Fitting a minibinder to a DUF2511 domain-containing protein

How can a small helical protein hold a site that is part loop and part helix? The loop offers exposed backbone and nonpolar patches, while the helix carries charged side chains, so a binder must trade their contacts with water for suitable contacts of its own. The target is a DUF2511 domain-containing protein from Pseudomonadota, possibly one domain of it. Every structure and binding effect described here is computed, not measured.

Target sequence: MSTKRFCISFLVCLLSACGAAGTEVSSDQFGKRWPFTVQKGIVDCKPPQSAIFITNGKSYQLNGSAMSAGYPPIDPIWRDNPEIPGTKISLGEMIRLAREHCRK

Starting binder, 90 residues: QSEFRRLFNRLSPEAKEAFRRFYQNAQAALDEGAEKSADALVEILRRKLAKLPKRLFSKEFRRALIKQLVKQYPGFSDEVFERLEKDVAQ

Computed backbone of the complex, before any changes:
């Protein structure tokens, strides 16, 4: 089997599996600023400006555009703010990183 | 504990509840606006802070709150804090 045909087949499969690869983010990377109850995931952007967080096979809304596009709310995995009881940790840094993927 | 947390803890239960609703709303707007500019952040904060009842929230509390909010946006924290402090803490 030629390497060219094998590479083309793999490339098609990889394109299907690897889509737009967002930015990998983790609790270890962000420490206290980590806003989620899960330990890691991918932030990405669906055009035109929908910021999303992908974890465990689900894509959660991060911003108003993603909410309008119908992505599920972040609330079930949104971490409480230990400094201000009853509030949540800011999503701003994750939104900024996600939206970089819509800048093309 | 931070100065803000000490001041928050002294609030009445009514003020704490009002503040939680306020904070969630303000944070969402700041998250959406912080990527745009310091001017956008200042305007968002000015509008939201104006809605806090002065009867329930002292000038000292409002100043500490501004510090707490802008910490989450390090690229703009000093500029935003200085502009808002002049407006709110008079």
């Amino acid at each position: 089997m030629s390497t060219k045909r094998f590479c083309i087949s793999f490339l098609v499969c990889l394109l299907s599996a690897c889509g737009a690869a967002g930015t990998e983010v983790s609790s270890d990377q962000f420490g206290k600023r980590w806003p989620f109850t899960v330990q890691k995931g991918i932030v990405d952007c669906k055009p035109p400006q929908s910021a999303i967080f992908i974890t465990n096979g689900k894509s959660y809304q991060l911003n108003g555009s993603a909410m309008s596009a119908g992505y599920p709310p972040i609330d079930p995995i949104w971490r409480d703010n230990p400094e201000i009881p009853g509030t949540k940790i800011s999503l701003g840094e994750m939104i900024r990183l996600a939206r970089e993927h819509c800048r093309k | 504990q931070s100065e803000f947390r000490r001041l928050f803890n002294r609030l009445s239960p009514e003020a704490k509840e009002a503040f939680r609703r306020f904070y969630q709303n303000a944070q969402a707007a700041l998250d959406e606006g912080a990527e745009k500019s310091a001017d956008a952040l200042v305007e968002i904060l000015r509008r939201k802070l104006a809605k806090l009842p002065k009867r329930l929230f002292s000038k000292e509390f409002r100043r500490a709150l501004i510090k707490q909010l802008v910490k989450q946006y390090p690229g703009f924290s000093d500029e935003v804090f200085e502009r808002l402090e002049k407006d709110v803490a008079q």

At the start, the binder's helices 1 and 2 meet the target loop from Pro82 to Ser90, and the end of helix 2 and the following loop approach the target helix running from Leu91 past Arg99. Each step makes one substitution in the binder and is compared with the working design, the best so far.

Step 1. Problem: The binder's Glu32, in helix 2, packs against target Asn63 and hydrogen-bonds to the Gly64 backbone. What does E32Q do? Solution: It is predicted to be deleterious and is dropped. The complex cannot be modelled confidently, so the new contacts are unknown. An amide may be a poorer partner for that backbone than a carboxylate.

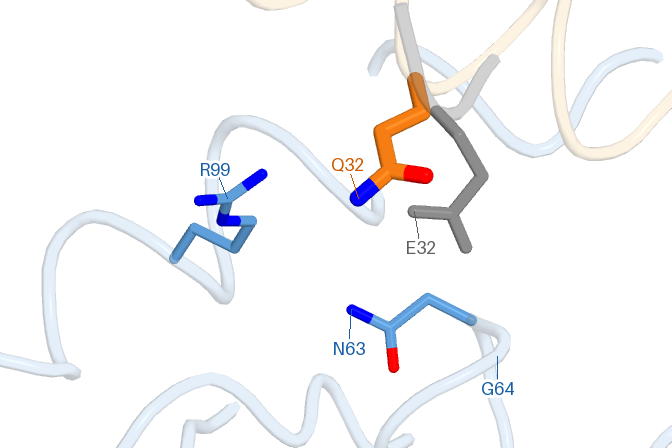
E32Q near target Asn63, Gly64 and Arg99, with the old side chain gray, the new one orange and target residues blue. These views use one predicted model apiece and draw its polar contacts as dashes; a bond that most other predictions lack is treated as absent in the text.

Step 2. Problem: Gln24, in the binder's helix 2, makes no consistent contact with the target. How does the shorter amide of Q24N fare? Solution: Predicted binding is weaker, and Gln24 stays. No reliable arrangement of the complex emerges, and the contacts offer no explanation.

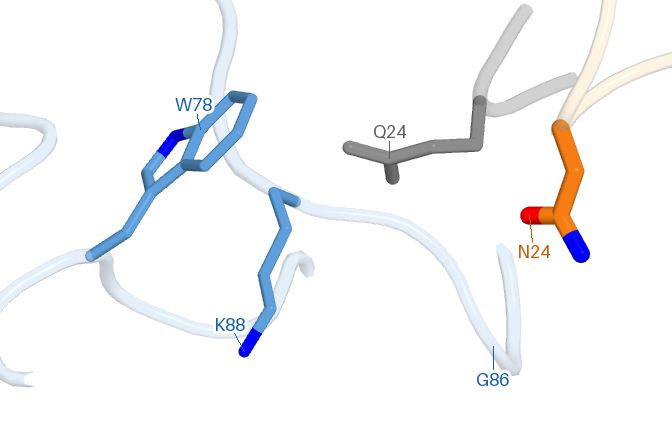
Q24N near target Trp78, Gly86 and Lys88.

Step 3. Problem: What if E32H puts an imidazole where the binder's glutamate meets target Asn63 and the Gly64 backbone? Solution: This is computed to be unfavorable and is discarded. The binding geometry is again uncertain. Histidine, like glutamine, lacks the negative charge, which may be what matters here.

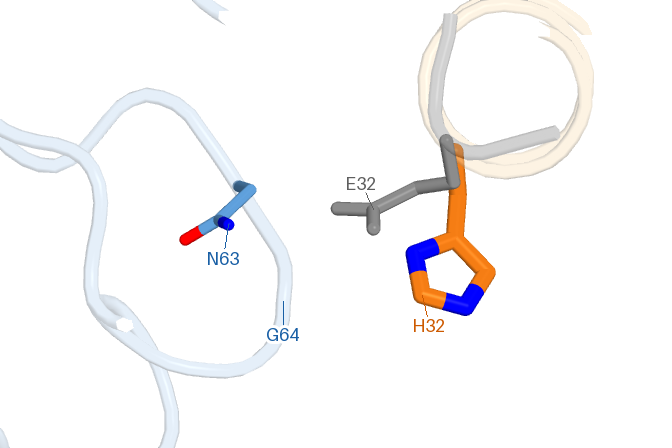
E32H beside target Asn63 and Gly64.

Step 4. Problem: Glu35, in the binder loop after helix 2, lies against target Arg96 and Arg99 and forms a salt bridge with Arg99. What follows from E35D? Solution: A predicted gain, and Asp35 joins the working design. It keeps the same contacts, although binder Arg5 stops packing against target Glu83. The shorter acid may give up less flexibility to make the same bridge.

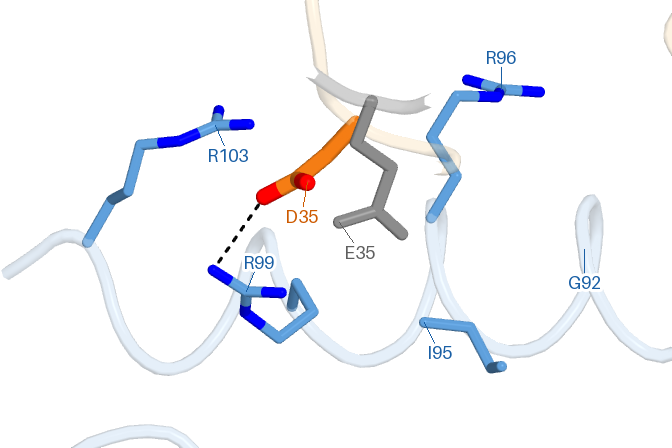
E35D with target Gly92, Ile95, Arg96, Arg99 and Arg103.

Step 5. Problem: Tyr23, in the binder's helix 2, rests on target Ile84 and Thr87. How does Y23I compare? Solution: It is predicted to be neutral, so Tyr23 remains. Isoleucine covers the same residues, suggesting that nonpolar bulk serves without a ring. Other contacts shift: binder Gln68 and Leu69 reach target Ile84, for example, while binder Ser2 loses its hydrogen bond to target Glu83.

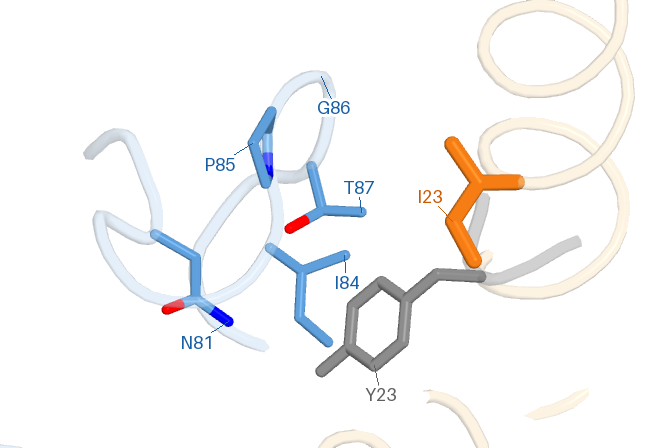
Y23I with target Asn81, Ile84, Pro85, Gly86 and Thr87.

Step 6. Problem: Arg5, in the binder's helix 1, hydrogen-bonds to the backbone of target Pro82 and touches Pro85. What does the charge reversal R5E bring? Solution: It is predicted to diminish binding and is set aside. Glu5 lies against target Glu83, and binder Gln68 replaces Ser2 as that residue's hydrogen-bond partner. Glutamate cannot donate to a backbone carbonyl, and the neighboring acids probably repel.

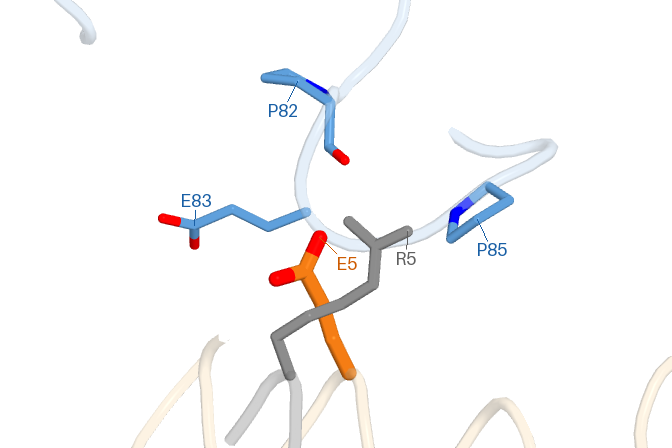
R5E with target Pro82, Glu83 and Pro85.

Step 7. Problem: Ala34, in the binder loop after helix 2, touches only target Gly92. What comes of enlarging it with A34I? Solution: Predicted binding is stronger, and Ile34 is carried forward. It spreads across target Gly92, Ile95 and Arg96, likely burying more nonpolar surface on that helix. This seems to outweigh the packing lost by binder Asp35 on target Arg96 and binder Gln72 on target Ser90.

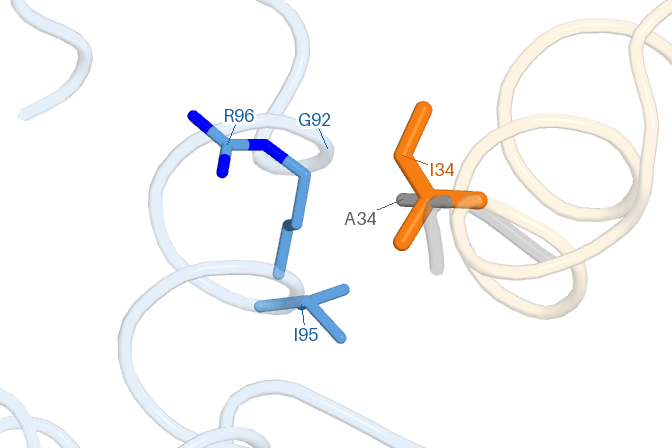
A34I against target Gly92, Ile95 and Arg96.

Step 8. Problem: Asp31, in the binder's helix 2, hydrogen-bonds to target Ser90 and the backbone of Leu91 and Gly92, nestling against each. What is the effect of D31T? Solution: A large predicted loss, with no trustworthy model of the complex, so Asp31 stays. Aspartate probably caps the target helix, whose first turn exposes backbone NH groups. A neutral hydroxyl would struggle to replace that network.

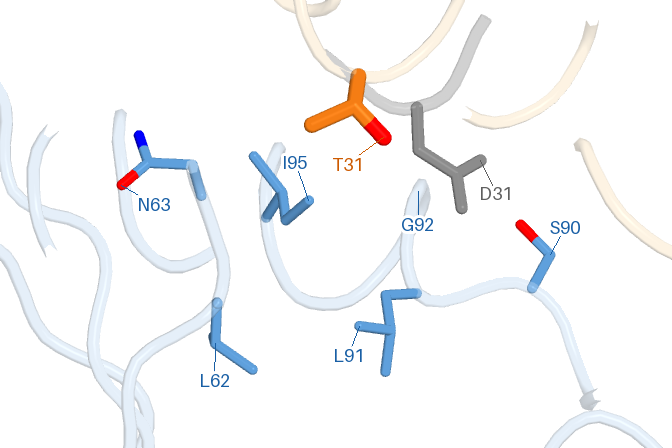
D31T with target Leu62, Asn63, Ser90, Leu91, Gly92 and Ile95.

Step 9. Problem: Arg20, in the binder's helix 2, currently leans on target Gly86. How does the nonpolar substitution R20I fare? Solution: Predicted binding is essentially unchanged, and Arg20 is retained. Isoleucine only grazes target Pro85, Gly86 and Thr87, so neither a positive charge nor close packing appears necessary here.

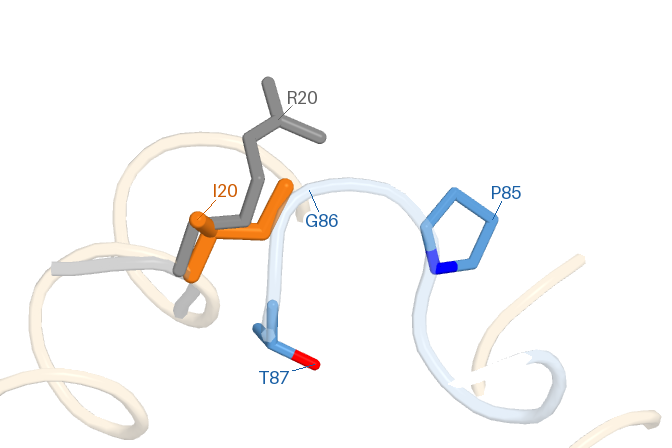
R20I near target Pro85, Gly86 and Thr87.

Step 10. Problem: Phe4, in the binder's helix 1, packs against target Ile84. What happens with F4L? Solution: The substitution is computed to be favorable and enters the working design. Leucine touches the same residue. A smaller aliphatic group may fit the branched isoleucine better, though the contacts alone do not explain the gain.

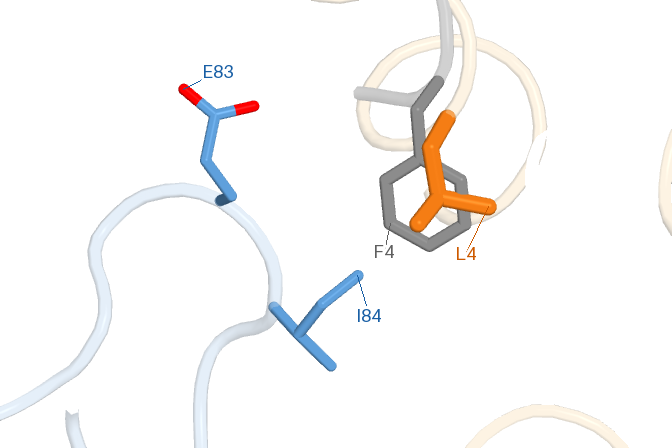
F4L beside target Glu83 and Ile84.

Step 11. Problem: Binder Arg20 now hydrogen-bonds to the target's Pro85 backbone and lies along Gly86 and Thr87. What does removing its side chain with R20G do? Solution: It is predicted to be deleterious and is not kept. Glycine merely brushes target Thr87. Since isoleucine is tolerated with little contact, the cost may come from glycine's tendency to loosen a helix.

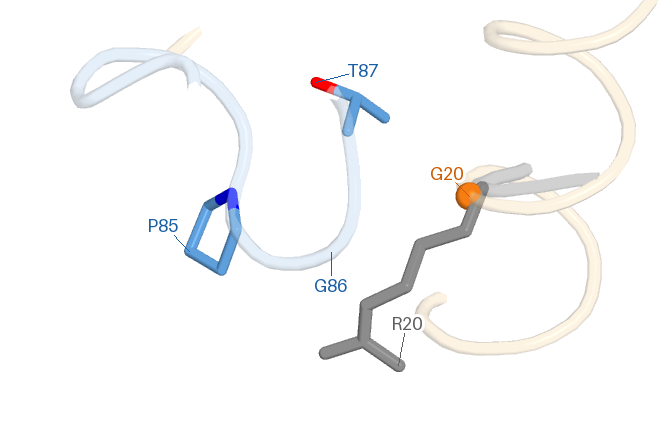
R20G near target Pro85, Gly86 and Thr87.

Step 12. Problem: In the present working design, binder Glu32 hydrogen-bonds to the target's Gly64 backbone. How does E32Q behave in this setting? Solution: Predicted binding is again weaker, so Glu32 stays. Glutamine rests on target Asn63 without the Gly64 bond, and a new bond from the binder's Ser2 backbone to target Glu83 does not compensate. Every substitution tried here points to a preference for the carboxylate.

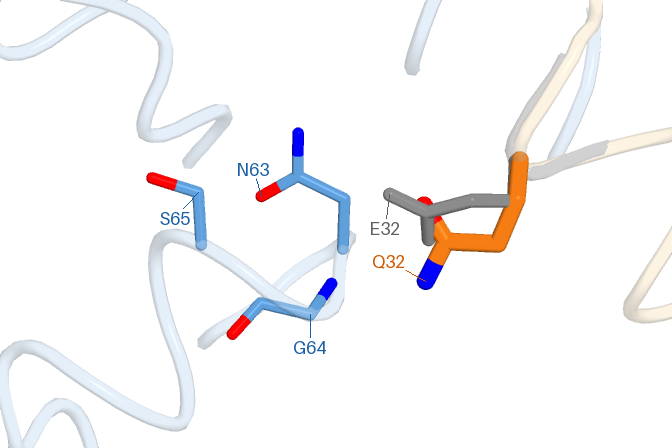
E32Q with target Asn63, Gly64 and Ser65.

Step 13. Problem: What if R20Q gives a neutral amide to the binder position where arginine bonds to the target's Pro85 backbone and touches Gly86 and Thr87? Solution: The computed effect is negligible, and Arg20 remains. Glutamine preserves the Pro85 bond and the Thr87 contact. As with isoleucine, an uncharged side chain that supports the helix seems sufficient.

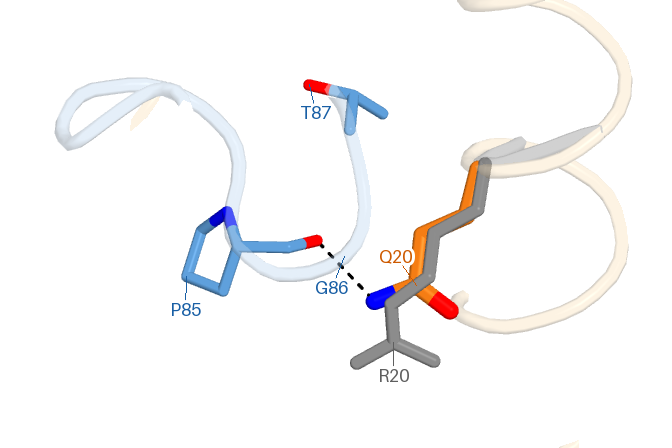
Target Pro85, Gly86 and Thr87 around R20Q.

Step 14. Problem: The binder's Asp35 forms a salt bridge with target Arg99. What results from D35G? Solution: It is predicted to diminish binding sharply and is rejected. Glycine makes no lasting contact with the target. Both acids tried here make the bridge, so its loss is the likely cause, perhaps compounded by a more flexible loop.

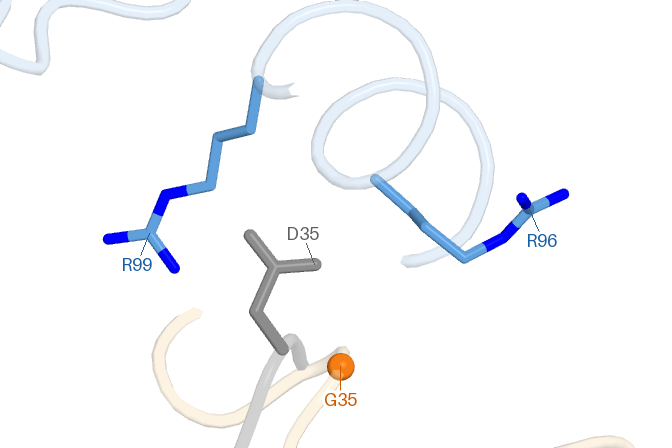
D35G near target Arg96 and Arg99.

Step 15. Problem: Phe19, in the binder's helix 2, packs against target Ile84. How does the smaller side chain of F19V fare? Solution: It is predicted to boost binding and is adopted. Valine still touches Ile84. In the binder's helix 4, Gln68 now meets target Glu83, and Gln72 packs against target Ser90 and bonds to its backbone, while binder Arg5 loses a contact with Glu83. Removing the ring may let helix 4 settle closer.

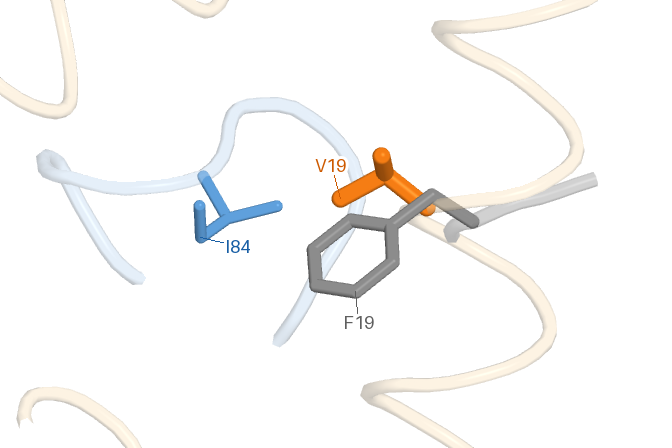
F19V beside target Ile84.

Step 16. Problem: Binder Gln24 now hydrogen-bonds to the target's Gly86 backbone and touches Thr87. What does Q24N do here? Solution: This time it is predicted to be neutral, and Gln24 is kept. Asparagine makes the same contacts, though binder Val19 slips off target Ile84 and binder Arg20 off target Thr87. The contrast with step 2 suggests that the effect depends on the surrounding design.

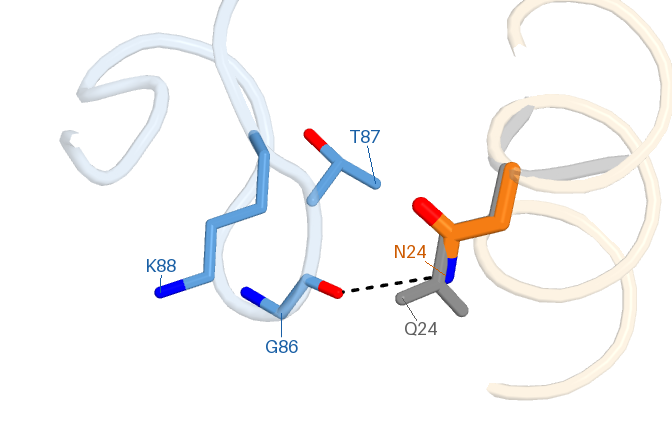
Q24N with target Gly86, Thr87 and Lys88.

Step 17. Problem: Asp87, in the binder's helix 5, has no regular contact with the target. What does D87S change? Solution: Predicted binding stays about level, and the working design is unaltered. Serine makes no steady contact either, as expected for a position away from the interface.

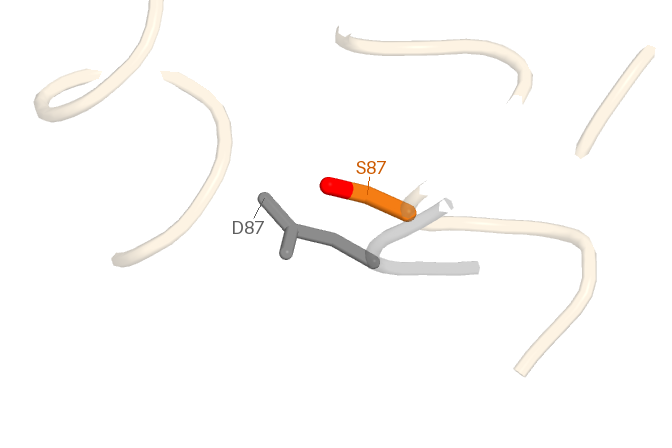
D87S, with no target residue close enough to be drawn.

Step 18. Problem: Binder Asp31 still bonds to target Ser90 and the backbone of Leu91 and Gly92. How does the long, nonpolar side chain of D31M compare? Solution: It is computed to be strongly unfavorable and is dropped. Methionine touches target Ser90, Leu91 and Ile95 but forms none of those hydrogen bonds, and binder Glu32 loses its bond to target Gly64. As with threonine, the missing carboxylate cap is the probable reason.

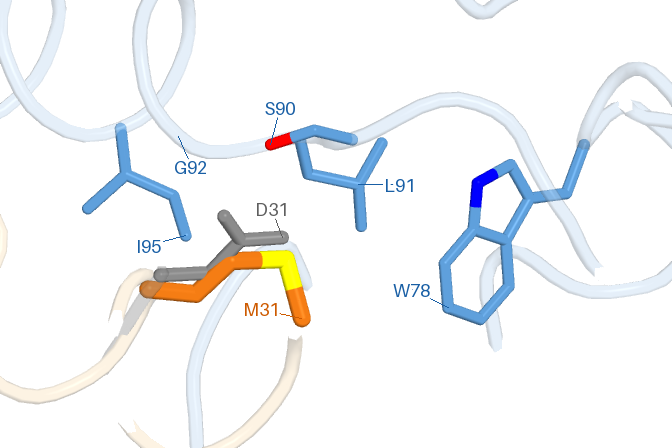
D31M with target Trp78, Ser90, Leu91, Gly92 and Ile95.

Step 19. Problem: Gly75, in the binder loop after helix 4, makes no consistent target contact. What does G75E do? Solution: It is predicted to be neutral and is not carried forward. Glutamate forms a salt bridge with target Arg96, but the costs of shedding water and replacing a loop glycine may cancel the benefit.

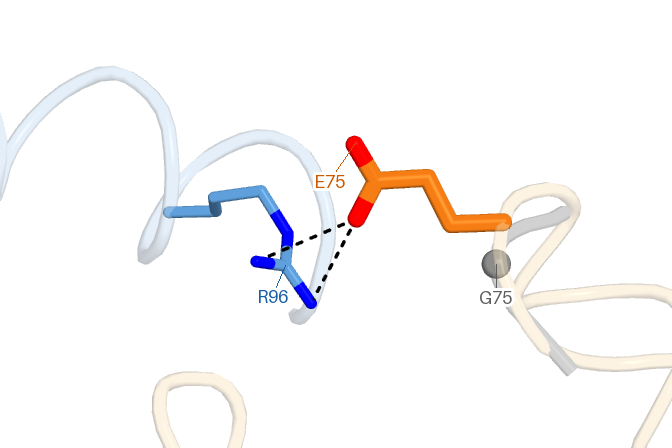
G75E beside target Arg96.

The best design carries F4L, F19V, A34I and E35D. Its predicted binding is much stronger than that of the starting binder, and its interface is modelled with confidence.

Final binder: QSELRRLFNRLSPEAKEAVRRFYQNAQAALDEGIDKSADALVEILRRKLAKLPKRLFSKEFRRALIKQLVKQYPGFSDEVFERLEKDVAQ

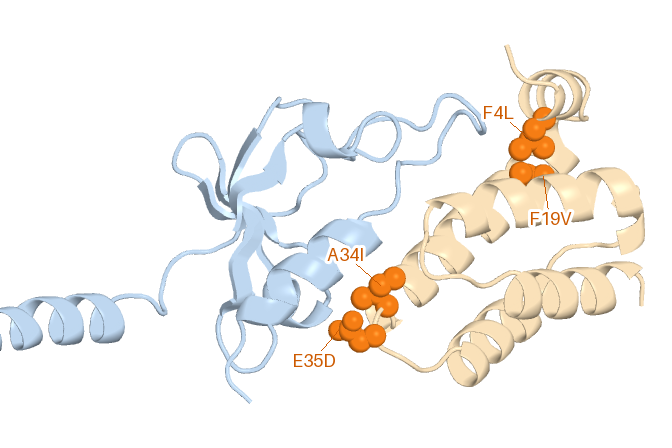
The final complex, with the target pale blue, the binder pale orange and the side chains that differ from the start as orange spheres.

What does this target want from a binder? Around its helices, the predictions favor well-placed acids: Asp31 against target Ser90 and the Leu91 and Gly92 backbone, Glu32 at the target's Gly64 backbone, and Asp35, in preference to glutamate, opposite target Arg99. Between them, isoleucine at binder position 34 covers the target helix more fully than alanine.

At target Ile84, the predictions favor modest aliphatic side chains, Leu4 and Val19, over phenylalanine, while binder position 23 accepts tyrosine or isoleucine. The target loop's backbone is met by polar side chains from binder Arg5, Arg20, Gln24, Gln27 and Gln72, although position 20 also tolerates glutamine or isoleucine.

The predictions disfavor removing the carboxylate at binder positions 31, 32 or 35, placing an acid at position 5 beside target Glu83, and putting glycine in the helix at position 20. An extra salt bridge at position 75 brings no predicted gain.